# Designing a nanobody against an ESAT-6-like protein

The target was an ESAT-6-like protein from Bacillota, or possibly one domain of it: MSVKINVDPARLEASASHIEQMYMNYEREYRRLFQDVQTMGNNWQGKDNQAFVQQINGFAKDFASMRNLMKEYAEFLKASARAYRNTQNERAQQARHLIN

The starting binder was a nanobody (VHH): QVQLQESGGGLVQAGGSLRLSCTTSGFTSSIQIYSWFRQAPGEEREFVGAIDVVLGITYYADSVKGRFTISRDNAKNTFYLQMNSLKTEDTAVYYCAAAPRFILGVRRPEEYDYWGQGTQVTVSS

Co-folded model of the target and the binder:
Amino acid sequence: MSVKINVDPARLEASASHIEQMYMNYEREYRRLFQDVQTMGNNWQGKDNQAFVQQINGFAKDFASMRNLMKEYAEFLKASARAYRNTQNERAQQARHLIN
Amino acid sequence: QVQLQESGGGLVQAGGSLRLSCTTSGFTSSIQIYSWFRQAPGEEREFVGAIDVVLGITYYADSVKGRFTISRDNAKNTFYLQMNSLKTEDTAVYYCAAAPRFILGVRRPEEYDYWGQGTQVTVSS
């Protein structure tokens, strides 16, 4: 089975750009969330906030991990697009050398 | 054990700019929150801003928002406070502080474990 149409570098680049926009929006929203969380926390006194702090810390780690995963996937798609473009350019240069 | 050292303080005219540095040493990979506080004579320490290096979020006091920027150079173990459009009311001793965990209430000085010795910033009219 030969190469499929879904190895088109332009489609990989478009998908990477879409994922980048998604995680930038995701980051913006959880930054706004944590601004609100800190507003509440700045006025919260005493030890009875410890269970809440543990829950929020868990969510913070989950948000950071998800952002990192989306970023890594976008970078993977961009690297793949560059690799496929380099291969296409090499084949085009080889074809020009065969044409006399 | 984390140690913090502020530098970059000095005398500057109103409207000017100054960049403070906080150099960290020790178990710095464990630090999650870095912050800047300031204290004018006869006043309590006032929150200036903080950075959560795990979440990548910065927080600023309303009095400095838009004029001050916190940034980080992980390779140099250094955090910065870029202060622009300085006013005479920004005159204070500026302190760097850090905590090795998530903090609920980053504006509260009692949440921070490690403190520098302070650097004087004086803004003349």
């Amino acid at each position: 089975m030969s190469v499929k149409i879904n190895v088109d570098p332009a489609r990989l680049e478009a998908s990477a750009s879409h994922i980048e926009q998604m995680y930038m929006n995701y980051e913006r929203e959880y930054r706004r969330l944590f601004q609100d969380v800190q507003t509440m926390g700045n006025n919260w006194q005493g030890k009875d906030n410890q269970a809440f702090v543990q829950q929020i810390n868990g969510f913070a780690k989950d948000f950071a991990s998800m952002r990192n995963l989306m970023k890594e996937y976008a970078e993977f798609l961009k690297a793949s697009a560059r690799a496929y473009r380099n291969t296409q350019n090499e084949r085009a240069q080889q074809a020009r050398h065969l044409i006399n | 054990q984390v140690q913090l050292q502020e530098s970059g303080g000095g005398l500057v005219q109103a409207g000017g700019s100054l960049r403070l540095s906080c150099t960290t040493s020790g178990f710095t990979s464990s630090i999650q929150i870095y912050s800047w506080f300031r204290q004018a004579p006869g006043e309590e320490r006032e929150f200036v801003g903080a950075i959560d290096v795990v979440l990548g979020i910065t927080y600023y006091a309303d009095s400095v928002k838009g004029r001050f920027t916190i940034s980080r150079d992980n390779a140099k173990n250094t955090f910065y406070l870029q202060m622009n459009s300085l006013k005479t009311e920004d005159t204070a001793v500026y302190y760097c502080a850090a905590a090795p965990r998530f903090i609920l209430g980053v504006r509260r000085p009692e949440e921070y474990d490690y403190w520098g010795q302070g650097t004087q910033v004086t803004v003349s009219s």

The site was largely helical, with a hydrophobic patch around target Phe34, Val37, Phe52 and Val53, accompanied by polar Gln35, Gln38 and Asn42. The binder covered it with CDR2 and CDR3. Numbering runs sequentially along each chain and follows no antibody scheme.

All structures and binding outcomes here were computed, and none was measured. Each variant was made from the incumbent, the best design up to that point.

## 1. Phenylalanine 102 to valine

Next to the incumbent, the Val102 variant was predicted to bind worse. The binder's CDR3 ring had rested on target Phe34, Ile56 and Asn57, whereas valine gave no reliable complex. It was probably too short to span that patch.

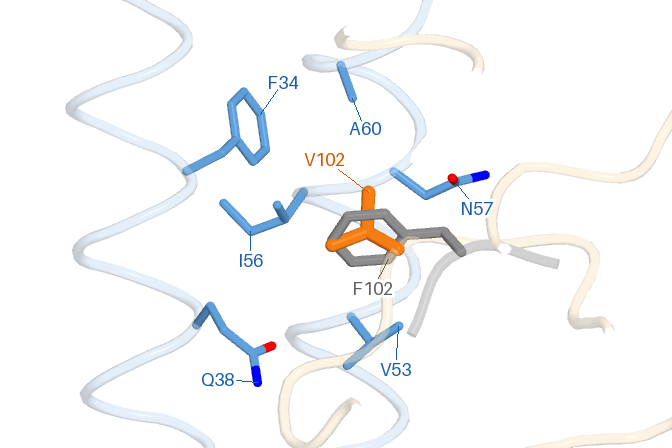
Phenylalanine 102 (gray) to valine (orange), with target residues including Phe34, Ile56 and Asn57 in blue. These views use one predicted model apiece and draw its polar contacts as dashes; the description keeps to bonds found in a majority of the models.

## 2. Isoleucine 57 to methionine

Given methionine at CDR2 position 57, the nanobody was expected to bind about as well. The side chain stayed on target Arg31 and Phe34 and traded Tyr30 for Gln35. Nearby backbone hydrogen bonds shifted or disappeared, but a flexible hydrophobic substitute seemed adequate. Isoleucine stayed.

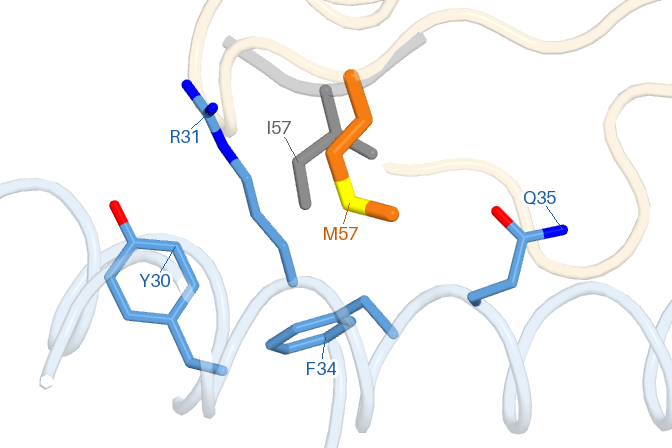
Isoleucine 57 to methionine, with target Tyr30, Arg31, Phe34 and Gln35.

## 3. Valine 106 to threonine

For the Thr106 variant, predicted affinity stayed level with the incumbent's. This CDR3 residue kept its backbone hydrogen bond to target Gln38 but lost its packing there and its bond to Asn42. Gains elsewhere, including a backbone bond from binder Phe102 to target Asn57, may have compensated. Valine was retained.

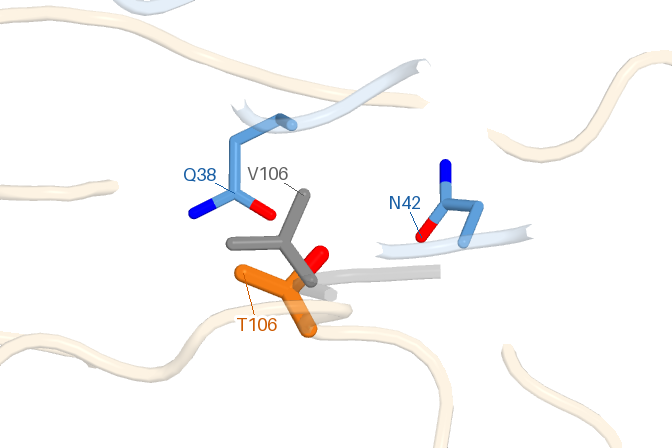
Valine 106 to threonine, beside target Gln38 and Asn42.

## 4. Isoleucine 57 to glutamate

Compared with the incumbent, the Glu57 variant was predicted to bind far worse. It could not be placed on the target with confidence. Isoleucine had covered target Tyr30, Arg31 and Phe34, and burying a carboxylate against two aromatic rings would presumably be costly, even with an arginine nearby.

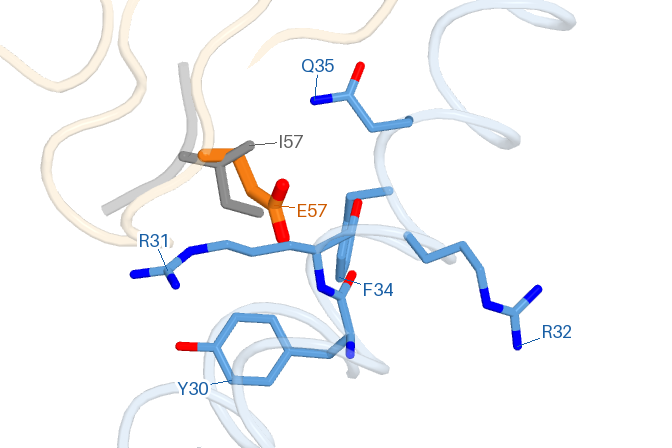
Isoleucine 57 to glutamate, laid onto the earlier design's pose, with target Tyr30, Arg31 and Phe34.

## 5. Glycine 105 to lysine

With lysine at position 105, the nanobody was expected to bind worse. The glycine had made a backbone hydrogen bond to target Gln38, and the variant had no dependable binding geometry. A long side chain may not fit where the CDR3 main chain runs against the helix.

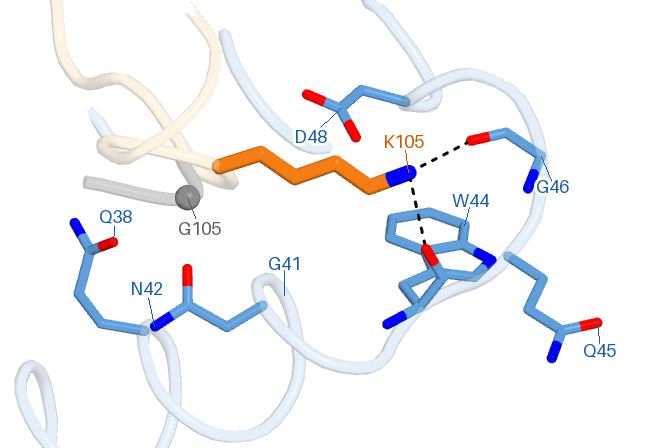
Glycine 105 to lysine, near target Gln38, Gly41, Asn42 and Trp44.

## 6. Valine 54 to isoleucine

For the Ile54 variant, computed affinity held steady. Both residues made the same CDR2 backbone hydrogen bond to target Arg67, so the extra carbon apparently found nothing to do. The incumbent stood.

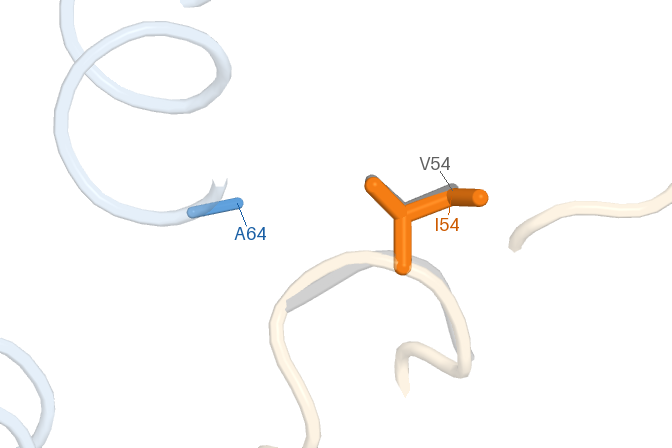
Valine 54 to isoleucine, near target Ala64.

## 7. Isoleucine 57 to tyrosine

Next to the incumbent, the Tyr57 variant was modelled as a weaker binder. No trustworthy arrangement replaced isoleucine's packing on target Tyr30, Arg31 and Phe34. Taken with methionine and glutamate, this suggested a preference for a medium-sized, nonpolar side chain.

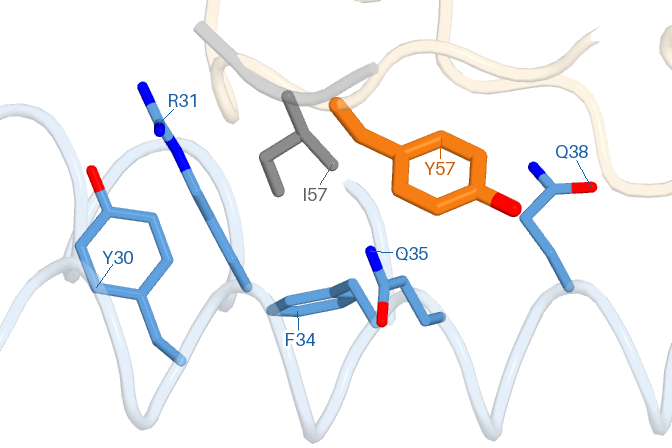
Isoleucine 57 to tyrosine, with target Tyr30, Arg31, Phe34 and Gln35.

## 8. Glutamine 32 to arginine

Given arginine at position 32, the nanobody was expected to bind far better. The CDR1 glutamine had made no consistent contact, while arginine hydrogen-bonded to target Asn57. Binder Phe102 also gained packing on target Val53, although binder Leu55 lost its backbone bond to target Tyr30. The longer hydrogen-bond donor plausibly anchored the edge of the hydrophobic patch. This variant became the incumbent.

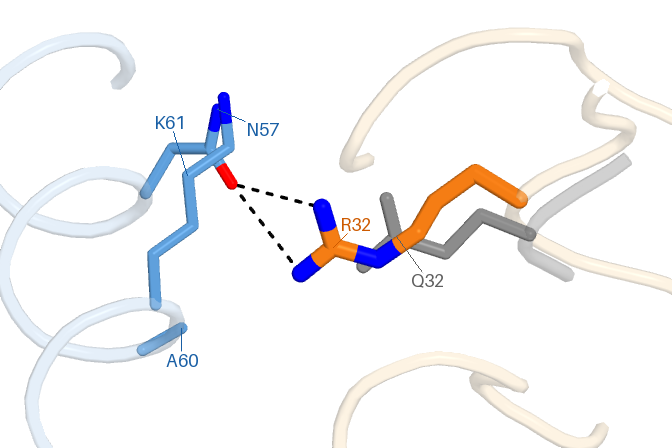
Glutamine 32 to arginine, with target Asn57, Ala60 and Lys61.

## 9. Phenylalanine 102 to tyrosine

For the Tyr102 variant, predicted affinity fell steeply. Tyrosine hydrogen-bonded to target Gln38 and reached Val37, but left Val53 and Asn57. Farther along, CDR3 gained polar contacts with target Gly46, Lys47 and Asp48, while binder Leu104 came off target Val37 and binder Thr58 lost its backbone bond to target Gln35. In this background, accommodating the hydroxyl seemed to disturb more than the new bonds repaid.

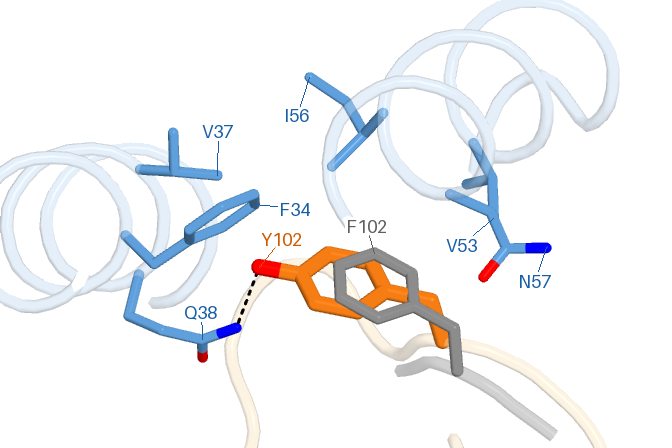
Phenylalanine 102 to tyrosine, among target Phe34, Val37, Gln38 and Ile56.

## 10. Leucine 104 to arginine

Against the incumbent, the Arg104 variant was predicted to bind far worse. The CDR3 leucine had nestled among target Val37, Met40, Gly41, Phe52 and Val53, and arginine yielded no convincing complex. That nonpolar pocket probably could not satisfy a buried charge.

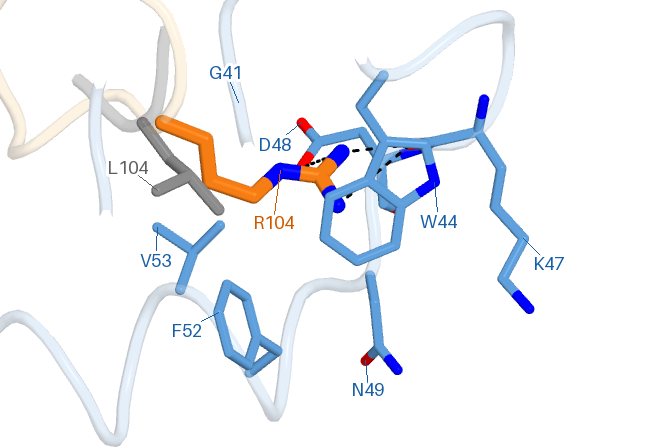
Leucine 104 to arginine, with target Gly41, Trp44, Phe52 and Val53.

## 11. Tyrosine 59 to leucine

With leucine at position 59, the nanobody was expected to bind much more weakly. The CDR2 tyrosine had lain against target Gln35 and Gln38, and without it the binder's placement became uncertain. A broad, flat ring likely suited those amides better than a shorter, branched chain.

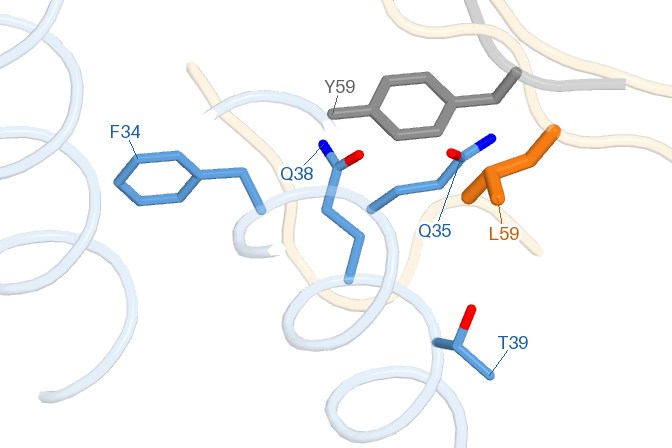
Tyrosine 59 to leucine, beside target Phe34, Gln35 and Gln38.

## 12. Phenylalanine 102 to leucine

For the Leu102 variant, modelled affinity dropped below the incumbent's. Leucine held target Ile56 and Asn57 but gave up Phe34 and Val53, and binder Leu104 lost target Met40 and Gly41. A new salt bridge from binder Arg108 to target Asp48 did not make up the difference. As with valine, the smaller side chain appeared to underfill the patch.

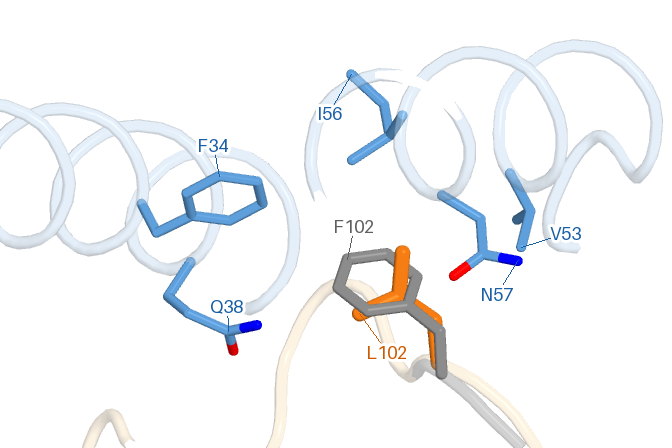
Phenylalanine 102 to leucine, with target Phe34, Val53, Ile56 and Asn57.

## 13. Glycine 56 to glutamate

Next to the incumbent, the Glu56 variant was predicted to bind better. The CDR2 glycine had offered only a backbone hydrogen bond to target Arg31. Glutamate lay along target Arg67 and formed a salt bridge with it, and binder Leu55 recovered its backbone bond to target Tyr30. Engaging that arginine apparently outweighed the nearby negative charge of target Glu27. The change was carried forward with binder Arg32.

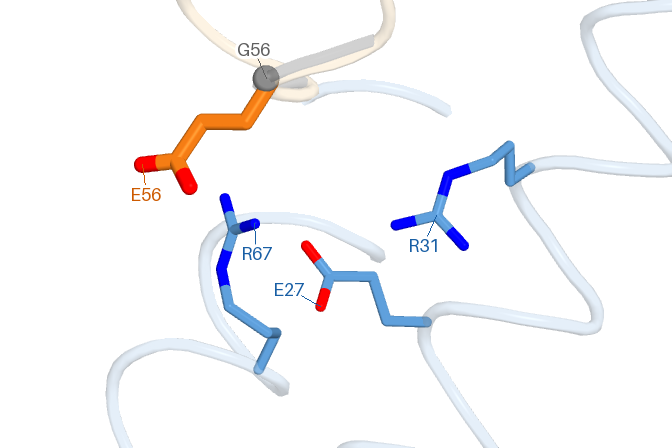
Glycine 56 to glutamate, with target Glu27, Arg31 and Arg67.

## 14. Glutamate 111 to leucine

Given leucine at position 111, the nanobody was expected to bind better. The CDR3 glutamate had no lasting contact, and leucine only grazed target Asp48, but binder Arg108 now formed a salt bridge with that aspartate. The benefit probably came from removing a negative charge near an acidic loop, since leucine added little packing. This variant took over as the incumbent.

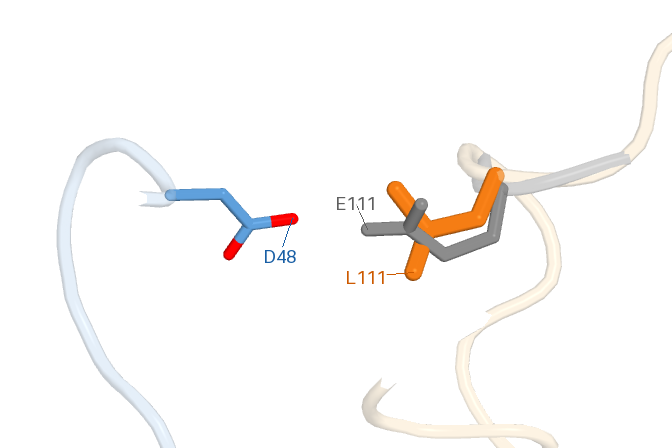
Glutamate 111 to leucine, near target Asp48.

## 15. Leucine 104 to tyrosine

For the Tyr104 variant, predicted affinity stayed about level. The ring kept all of leucine's pocket contacts and added target Trp44 and Ile56. The pocket seemed to have room for a larger uncharged residue without rewarding it, and leucine remained.

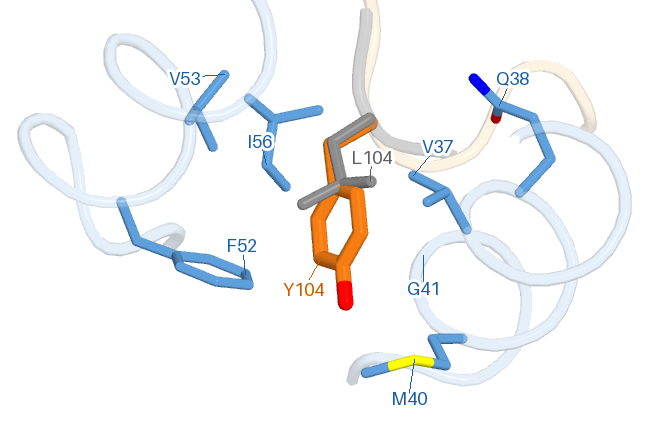
Leucine 104 to tyrosine, among target Val37, Met40, Phe52, Val53 and Ile56.

## 16. Phenylalanine 102 to tyrosine

Compared with an incumbent now carrying Glu56 and Leu111, the Tyr102 variant was predicted to bind about equally well. Tyrosine again hydrogen-bonded to target Gln38, this time keeping Ile56 and Asn57 while losing Phe34 and Val53. Unlike in variant 9, the rest of the interface was undisturbed, perhaps because the intervening changes had together steadied it. Phenylalanine was kept.

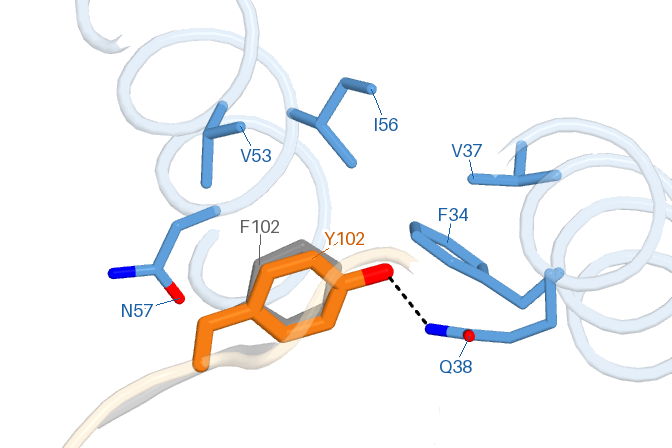
Phenylalanine 102 to tyrosine, with target Phe34, Gln38, Ile56 and Asn57.

## 17. Arginine 32 to histidine

With histidine at position 32, the nanobody was expected to bind worse. The hydrogen bond to target Asn57 dwindled to a glancing contact, and binder Phe102 lost target Val53. Both interactions had arrived with arginine, supporting the idea that its reach mattered.

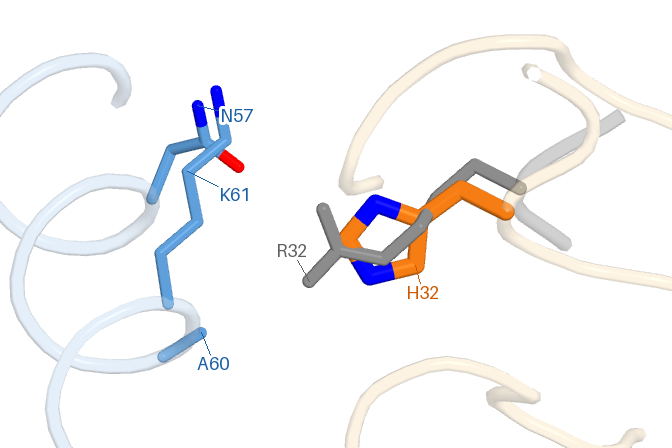
Arginine 32 to histidine, near target Asn57, Ala60 and Lys61.

## 18. Leucine 111 to lysine

For the Lys111 variant, computed affinity was essentially unchanged. Where leucine had only brushed target Asp48, lysine formed a salt bridge, but binder Arg108 lost its own bridge to that residue. One ion pair seemingly just replaced another, and leucine stayed.

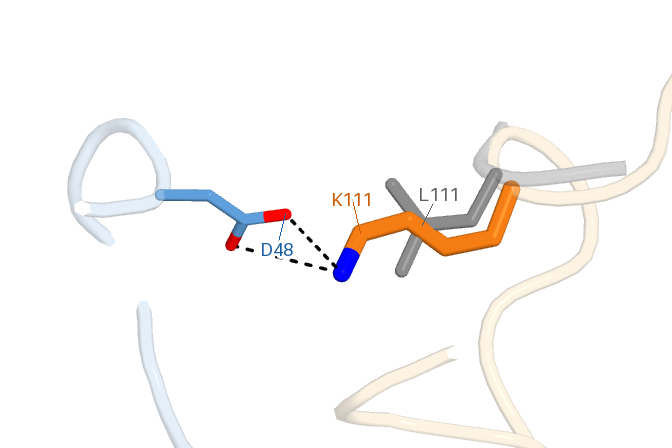
Leucine 111 to lysine, beside target Asp48.

## 19. Glutamate 56 to glutamine

Next to the incumbent, the Gln56 variant was predicted to bind about as well. It kept the backbone bond to target Arg31 and replaced the salt bridge and packing at Arg67 with a hydrogen bond. Relief from repulsion by target Glu27 may have balanced the lost ion pair. Glutamate was retained.

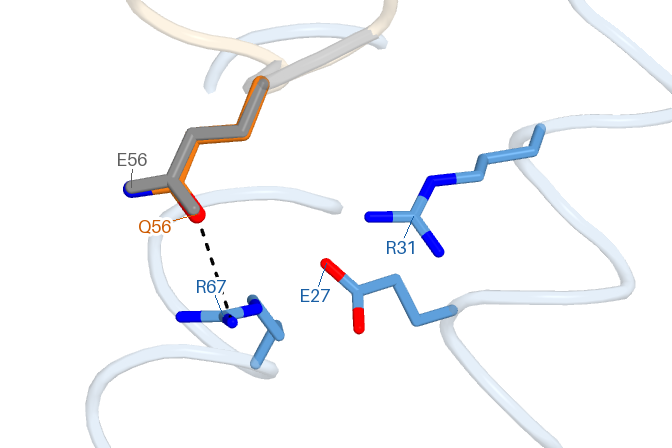
Glutamate 56 to glutamine, with target Glu27, Arg31 and Arg67.

## The resulting design and what the target wants

The best design overall was: QVQLQESGGGLVQAGGSLRLSCTTSGFTSSIRIYSWFRQAPGEEREFVGAIDVVLEITYYADSVKGRFTISRDNAKNTFYLQMNSLKTEDTAVYYCAAAPRFILGVRRPELYDYWGQGTQVTVSS

It combined glutamine 32 to arginine, glycine 56 to glutamate and glutamate 111 to leucine. It was predicted to bind far better than the starting nanobody, though confidence in its modelled interface was only moderate.

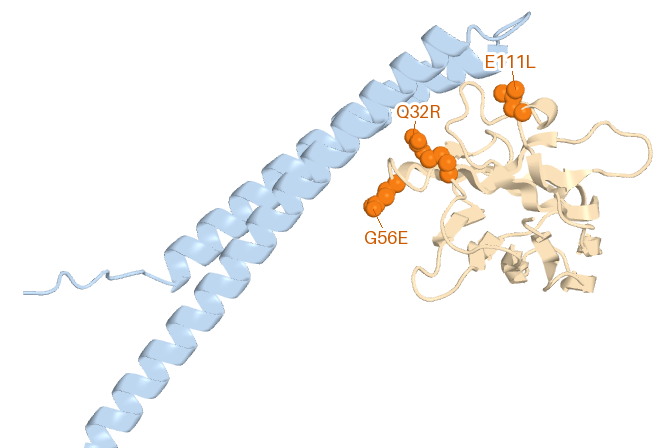
The whole final complex, with the target pale blue, the binder pale orange and the side chains that differ from the start as orange spheres.

At the centre of the site, the predictions favored keeping the binder's packing residues. Position 102 preferred phenylalanine, with tyrosine tolerated in only one background. Position 104 accepted leucine or tyrosine, position 57 isoleucine or methionine, and position 59 preferred tyrosine to leucine. Glycine at 105 suited the stretch of CDR3 whose backbone bonded to target Gln38 and Asn42.

The predicted gains came around the rim: arginine at binder position 32 to reach target Asn57, glutamate or glutamine at 56 to engage target Arg67, and a nonacidic residue at 111 near target Asp48. The models argued against charge at binder positions 57 and 104, a bulky ring at 57, lysine at 105, and shorter side chains at 32, 59 and 102.